# Side-chain swaps in a nanobody against a Rhodobacterales AMP-binding protein

The target is an AMP-binding protein from Rhodobacterales: MAAQALAQDPDALALIDLTGAERRDISYGDLAEMVDGLARYLLTRIQPGDRVGVLLSQSPWCAAAHLAIWKLGAISVPLFKLFKRDALASRAGDAGVSFVLTDPEGAELLGDLAEAVMVDQGSLPG

The starting nanobody, numbered sequentially along its chain: QVQLQESGGGLVQPGGSLRLSCAASGDISNYNSYGWYRQSPGKQRELVATILSNGFSFHVYSVKGRFTISRENAKNAWYLQMNSLKPEDTGVYYCHAYSRRGEDSWGQGTQVTVSS

A model of the two together, with the target as the first chain:
């Protein structure tokens, strides 16, 4: 149900992604698709009330990750790439994080200290 | 009713490559999530990779840099290119699709065995 009750026009602009070489406009429909796809996976891994780390730079996936976690009644725990590995592990441990949604850069920072699923921006639609 | 059929599995040496294909029959116009899961002996089925209709994707860390998911809109098919295969990649690989209406579709599975 991510954003379904809130989105009146799925083609309307929700986010502008400036993280790559080119501007990419993200519609409410795109965001909802990302949220629903990620939430479908999360249903196999988490229960309501679980804590899920989010170690992502600001990006469309960062927004979708928080929304997907909240949609399932879980708790998102933001983590920051500026911290060193020991600080990340300590904060995730103190918060009781089950696993971390991240990207390749964040996964290298974590190493094997936390279970991670990596999101990818994908290539531009053809 | 949507039916999914995997192909491309088999026996391969460590370091080798395989390309899995999933072909969908029926009307998949309401589907927006296409993926691959795998199940090793004695373990639960786990995500490998998912690609969305808009091109965004996600995957488990253990396949980082080795596996690539892709989709061909015109053929109702999606693929998992598996490079640098390791013995721990051994298992049954299932293609998966998820619709906007909350419907899951699963293939029957294809065996991938990585052994010397």
């Amino acid at each position: 149900m991510a954003a379904q009750a809130l989105a009146q026009d799925p083609d309307a602009l929700a986010l502008i992604d400036l993280t790559g070489a080119e501007r990419r406009d993200i519609s409410y429909g795109d965001l909802a698709e990302m949220v629903d796809g990620l939430a479908r996976y999360l249903l196999t891994r988490i229960q309501p009330g679980d804590r899920v780390g989010v170690l992502l730079s600001q990006s469309p996936w960062c927004a979708a990750a928080h929304l997907a976690i909240w949609k399932l009644g879980a708790i998102s725990v933001p983590l920051f790439k500026l911290f060193k590995r020991d600080a990340l592990a300590s904060r995730a441990g103190d918060a009781g994080v089950s696993f971390v949604l991240t990207d390749p850069e964040g996964a290298e920072l974590l190493g094997d200290l936390a279970e991670a699923v990596m999101v990818d921006q994908g290539s531009l639609p053809g | 009713q949507v039916q999914l059929q995997e192909s491309g599995g088999g026996l391969v040496q460590p370091g080798g490559s395989l390309r899995l294909s999933c072909a969908a029959s029926g009307d998949i116009s309401n589907y927006n999530s296409y993926g691959w899961y795998r199940q090793s002996p004695g373990k639960q089925r786990e995500l490998v990779a998912t690609i969305l209709s808009n091109g965004f994707s996600f995957h488990v860390y253990s396949v980082k840099g080795r596996f690539t998911i892709s989709r061909e809109n015109a053929k109702n098919a999606w693929y998992l290119q598996m490079n640098s295969l390791k013995p721990e990649d051994t298992g049954v690989y299932y293609c998966h699709a998820y619709s906007r209406r909350g419907e899951d579709s699963w293939g029957q599975g294809t065996q991938v065995t990585v052994s010397s």

Every structure and outcome here comes from comparing computed models, not from measurement.

## F58L

The F58L variant is predicted to lose much of its affinity for the target. In the binder's CDR2, F58 lies against target G37, L38, Y41, W61, V117 and V119. With leucine, the nanobody cannot be placed reliably, which suggests that this largely hydrophobic patch needs more than a smaller nonpolar group. The starting design remains the parent sequence.

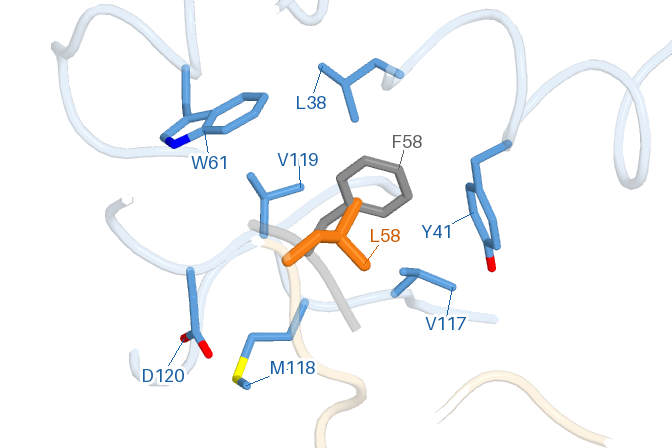
F58L near target L38, Y41 and W61, with the old side chain gray, the new one orange and target residues blue. These views use one predicted model apiece and draw its polar contacts as dashes; a bond that most other predictions lack is treated as absent in the text.

## F58P

F58P strongly disfavors predicted binding, and no dependable complex emerges. Proline removes the aromatic ring. It may also distort a stretch where binder S57 and H59 form backbone hydrogen bonds with target D120 and M118.

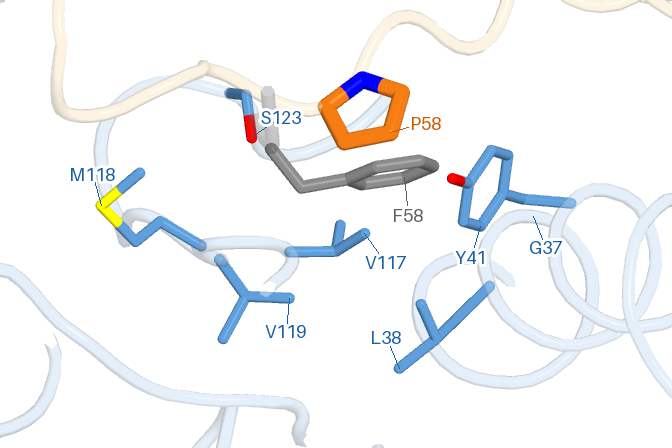
F58P beside target G37, L38, Y41 and V119.

## F58V

F58V leaves the modelled hold on the target far looser, and the binding mode is uncertain. Valine suits an extended backbone, so the simplest explanation covering leucine, proline and valine is the loss of phenylalanine's broad, flat surface. F58 stays.

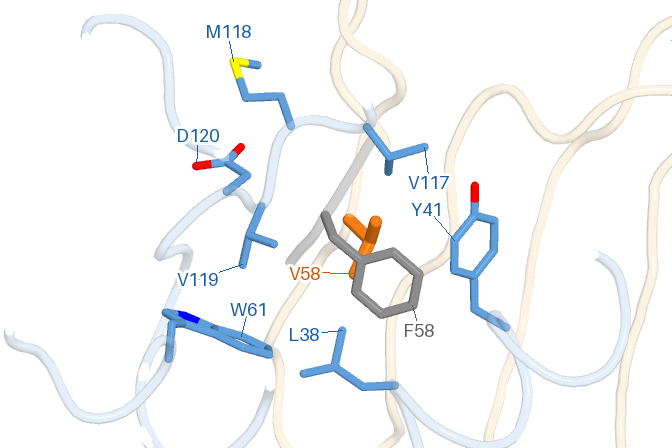
F58V with target Y41, W61, V117 and V119.

## L52E

The bottom line on L52E is much poorer predicted binding. In CDR2, L52 rests against target M34 and W61. Glutamate gives no trustworthy arrangement, plausibly because a charge is costly to bury against these nonpolar side chains.

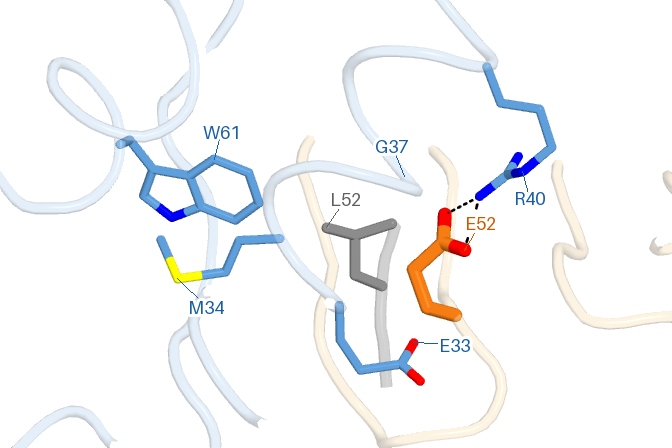
L52E near target E33, M34 and W61.

## N54T

The N54T variant is expected to lose affinity. N54, also in CDR2, only grazes target D30, E33, M34 and P125, yet threonine leaves the docking uncertain. Such faint contacts do not explain the loss, although a branched side chain might suit the loop poorly.

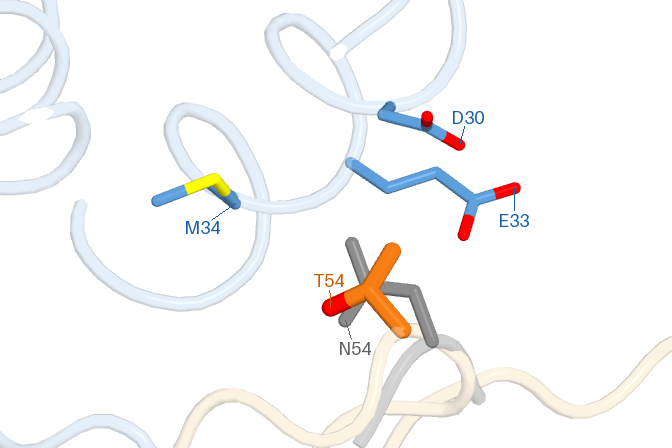
N54T beside target D30, E33 and M34.

## S57P

S57P weighs heavily against binding in the prediction. The backbone of CDR2 residue S57 hydrogen-bonds to that of target D120, whereas the variant has no reliable placement. Proline lacks an amide hydrogen and restricts backbone angles, and either property could spoil this pairing.

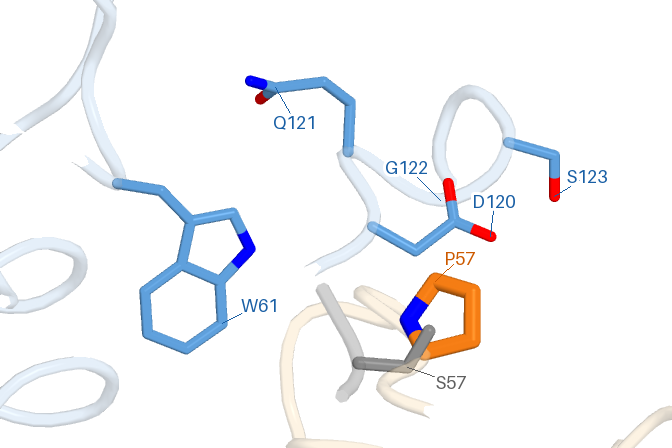
S57P laid onto the parent's pose, near target W61, D120 and Q121.

## Y98L

Y98L loosens the predicted hold on the target. In CDR3, Y98 leans on target R40, and leucine does too. Since the contact survives, the difference may lie in its quality: an aromatic face suits arginine's flat, charged end better than an aliphatic group does.

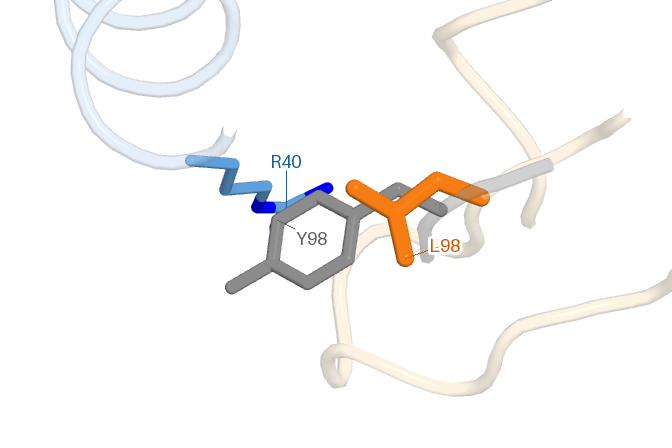
Y98L next to target R40.

## L52S

For L52S, the computed verdict is much poorer binding. Serine is small and polar, unlikely to replace leucine against target M34 and W61, and no convincing complex results. Together with L52E, this points to a need for nonpolar bulk, since charge alone cannot explain both losses.

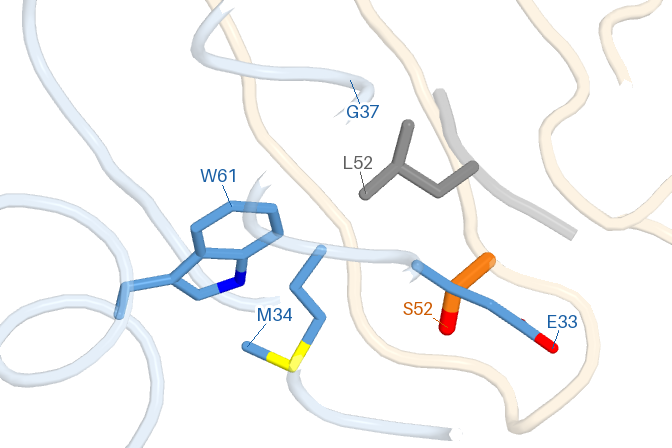
L52S near target M34, G37 and W61.

## N54Y

The N54Y variant is predicted to suffer a large drop in affinity. A bulky ring replaces an asparagine that merely skims the target around D30 and E33, and the binder's position becomes uncertain. Crowding is possible, but the contacts do not establish a cause. The parent sequence is still the starting design.

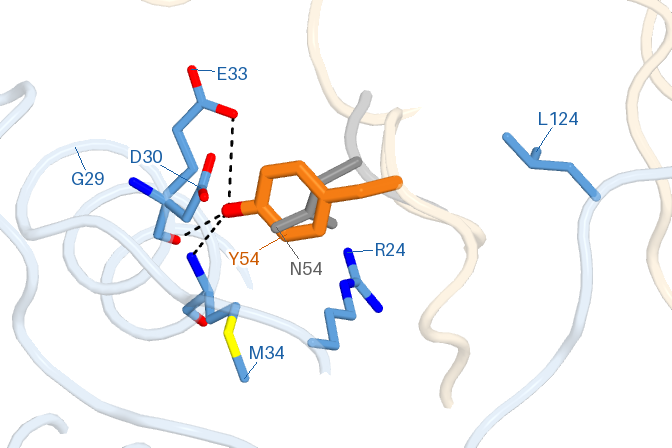
N54Y among target R24, D30, E33 and M34.

## S57N

S57N favors predicted binding. Asparagine preserves the backbone hydrogen bond with target D120 and also nestles against that residue. The longer side chain seems to add contact while respecting the pairing that proline probably disrupts. S57N enters the parent sequence.

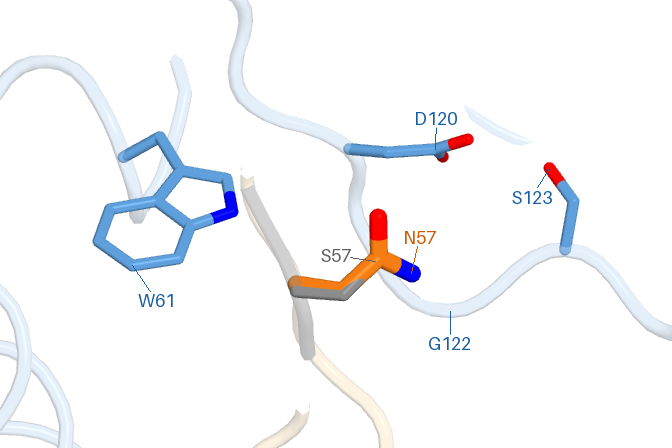
S57N beside target W61, D120 and G122.

## N54R

N54R leaves the modelled hold looser than that of the new parent, in which binder N54 hydrogen-bonds through its backbone to target R24. Arginine instead forms a salt bridge with target D30, a hydrogen bond to S27 and a backbone hydrogen bond to E33, while lying along G29, D30 and E33.

Elsewhere, binder F58 loses contact with target V117, and binder Y61 loses a backbone hydrogen bond with target A116. The local gains apparently cost a better fit across the interface, and N54 stays.

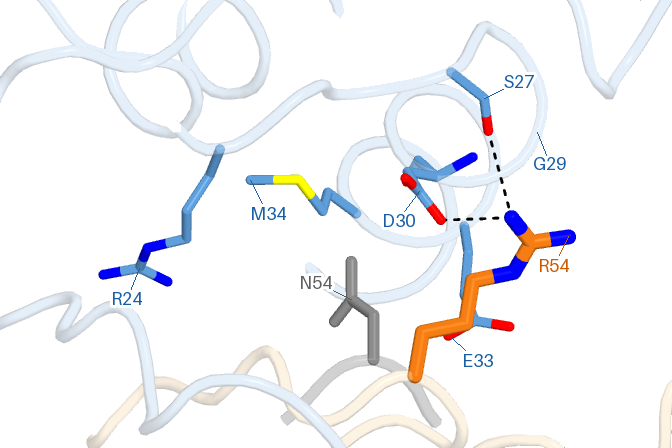
N54R with target R24, S27, D30 and E33.

## S53E

The upshot of S53E is poorer predicted binding. In CDR2, S53 hardly reaches target E33, and glutamate only brushes target E33 and P125. The backbone bond between binder Y61 and target A116 is again lost. Repulsion between the glutamates may contribute, and the swap is dropped.

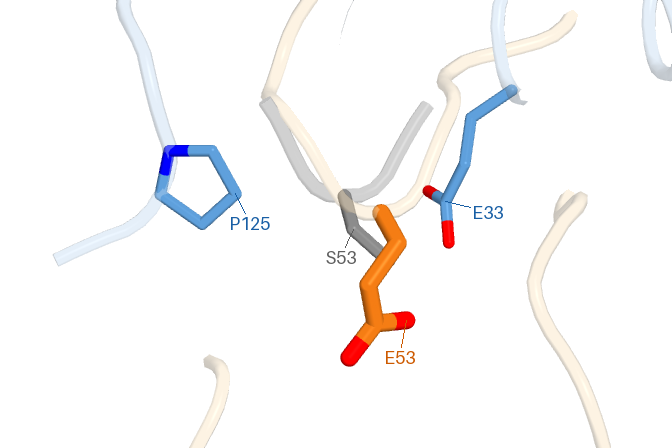
S53E near target E33 and P125.

## F56Y

The F56Y variant is expected to gain affinity. In the parent's CDR2, F56 sits against target R24, M34, P60, W61 and Q121. Tyrosine keeps most of these neighbors, trades P60 for I26 and adds a hydrogen bond to target D17. The benefit likely comes from retaining the ring while offering a hydroxyl to a nearby carboxylate. F56Y joins S57N in the parent sequence.

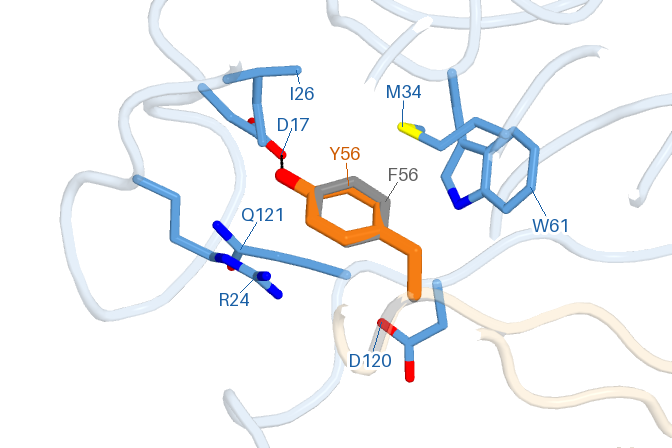
F56Y among target D17, R24, I26, M34 and W61.

## H96Q

H96Q has an essentially neutral influence on computed binding. Histidine and glutamine alike make only glancing contact with target R40, so this CDR3 position appears to contribute little with either. The parent keeps H96.

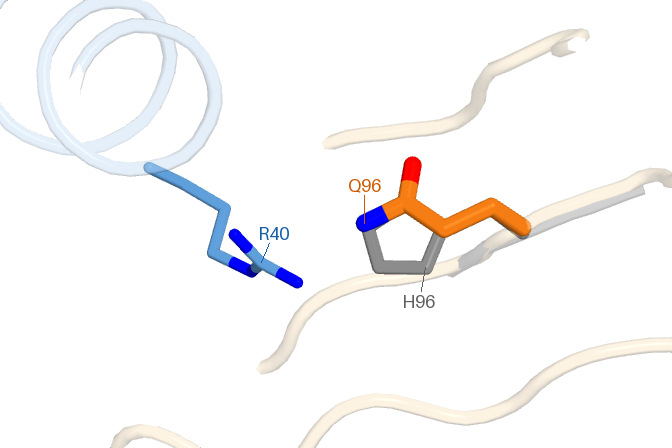
H96Q near target R40.

## S33E

S33E tightens the predicted hold on the target. Binder S33, in CDR1, scarcely meets target G37, whereas glutamate reaches target R40 to form a salt bridge. Binder Y98 also gains a hydrogen bond to that arginine. Compare S53E: the same chemical change probably helps here because it meets an opposite charge. S33E is carried forward.

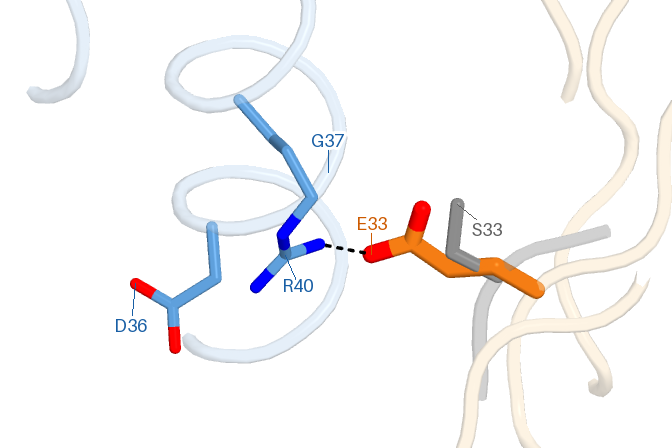
S33E beside target D36, G37 and R40.

## G55Y

The bottom line on G55Y is far poorer modelled binding. In CDR2, G55 lightly borders target R24, Q121, G122, S123 and P125. Tyrosine presses against R24, and the nanobody shifts: binder N32 loses its hydrogen bond and packing with target E33, and binder L52 parts from target M34. The loop may need glycine's small size or backbone freedom. G55 stays.

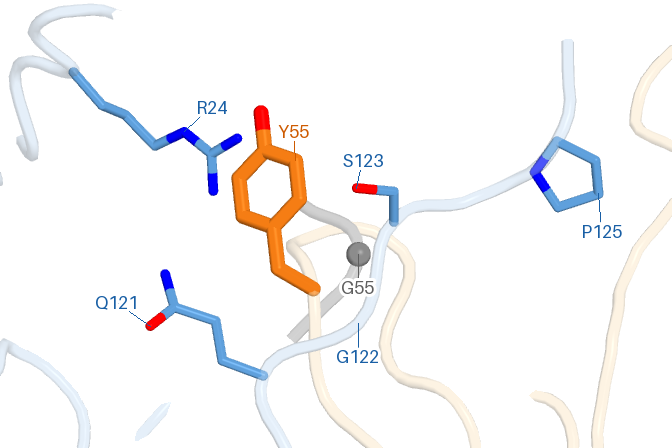
G55Y near target R24, Q121 and P125.

## Y98F

The Y98F variant is predicted to keep about the affinity of the parent sequence. Phenylalanine still rests on target R40 but cannot hydrogen-bond to it, while binder Y61 gains a hydrogen bond to the backbone of target A107. Alongside Y98L, this suggests that the ring matters more than the hydroxyl, though the parents differ and the new bond may compensate. Y98 is retained.

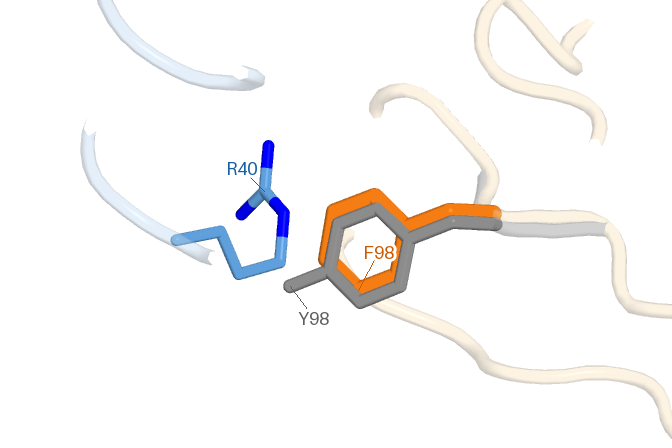
Y98F next to target R40.

## The design with S33E, F56Y and S57N

The best design overall, predicted to bind far better than the start, is: QVQLQESGGGLVQPGGSLRLSCAASGDISNYNEYGWYRQSPGKQRELVATILSNGYNFHVYSVKGRFTISRENAKNAWYLQMNSLKPEDTGVYYCHAYSRRGEDSWGQGTQVTVSS

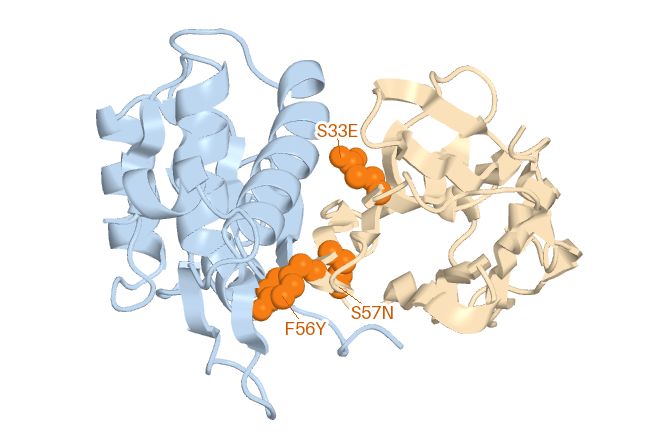
The whole final complex, with the target pale blue, the binder pale orange and the side chains changed by S33E, F56Y and S57N as orange spheres.

## What this target wants from a binder

The predictions favor an interface centered on CDR2. They call for phenylalanine at binder position 58, against the patch around target L38, Y41 and W61, and for nonpolar bulk such as leucine at 52, against target M34. Tyrosine at 56 combines packing with a hydrogen bond to target D17. Binder positions 57 and 59 pair with the backbone of target D120 and M118, and asparagine is the preferred residue tested at 57.

Around target R40, the models favor glutamate at binder position 33 and an aromatic ring at 98. Binder N32 and R100 engage target E33, and framework residues L47, Y61 and K64 add contacts, but no swap tests their importance.

The predictions argue against smaller, nonaromatic residues at 58, polar or charged ones at 52, proline at 57, glutamate at 53 and bulk at 55. They also prefer N54 to every replacement tried, even one that makes new contacts of its own.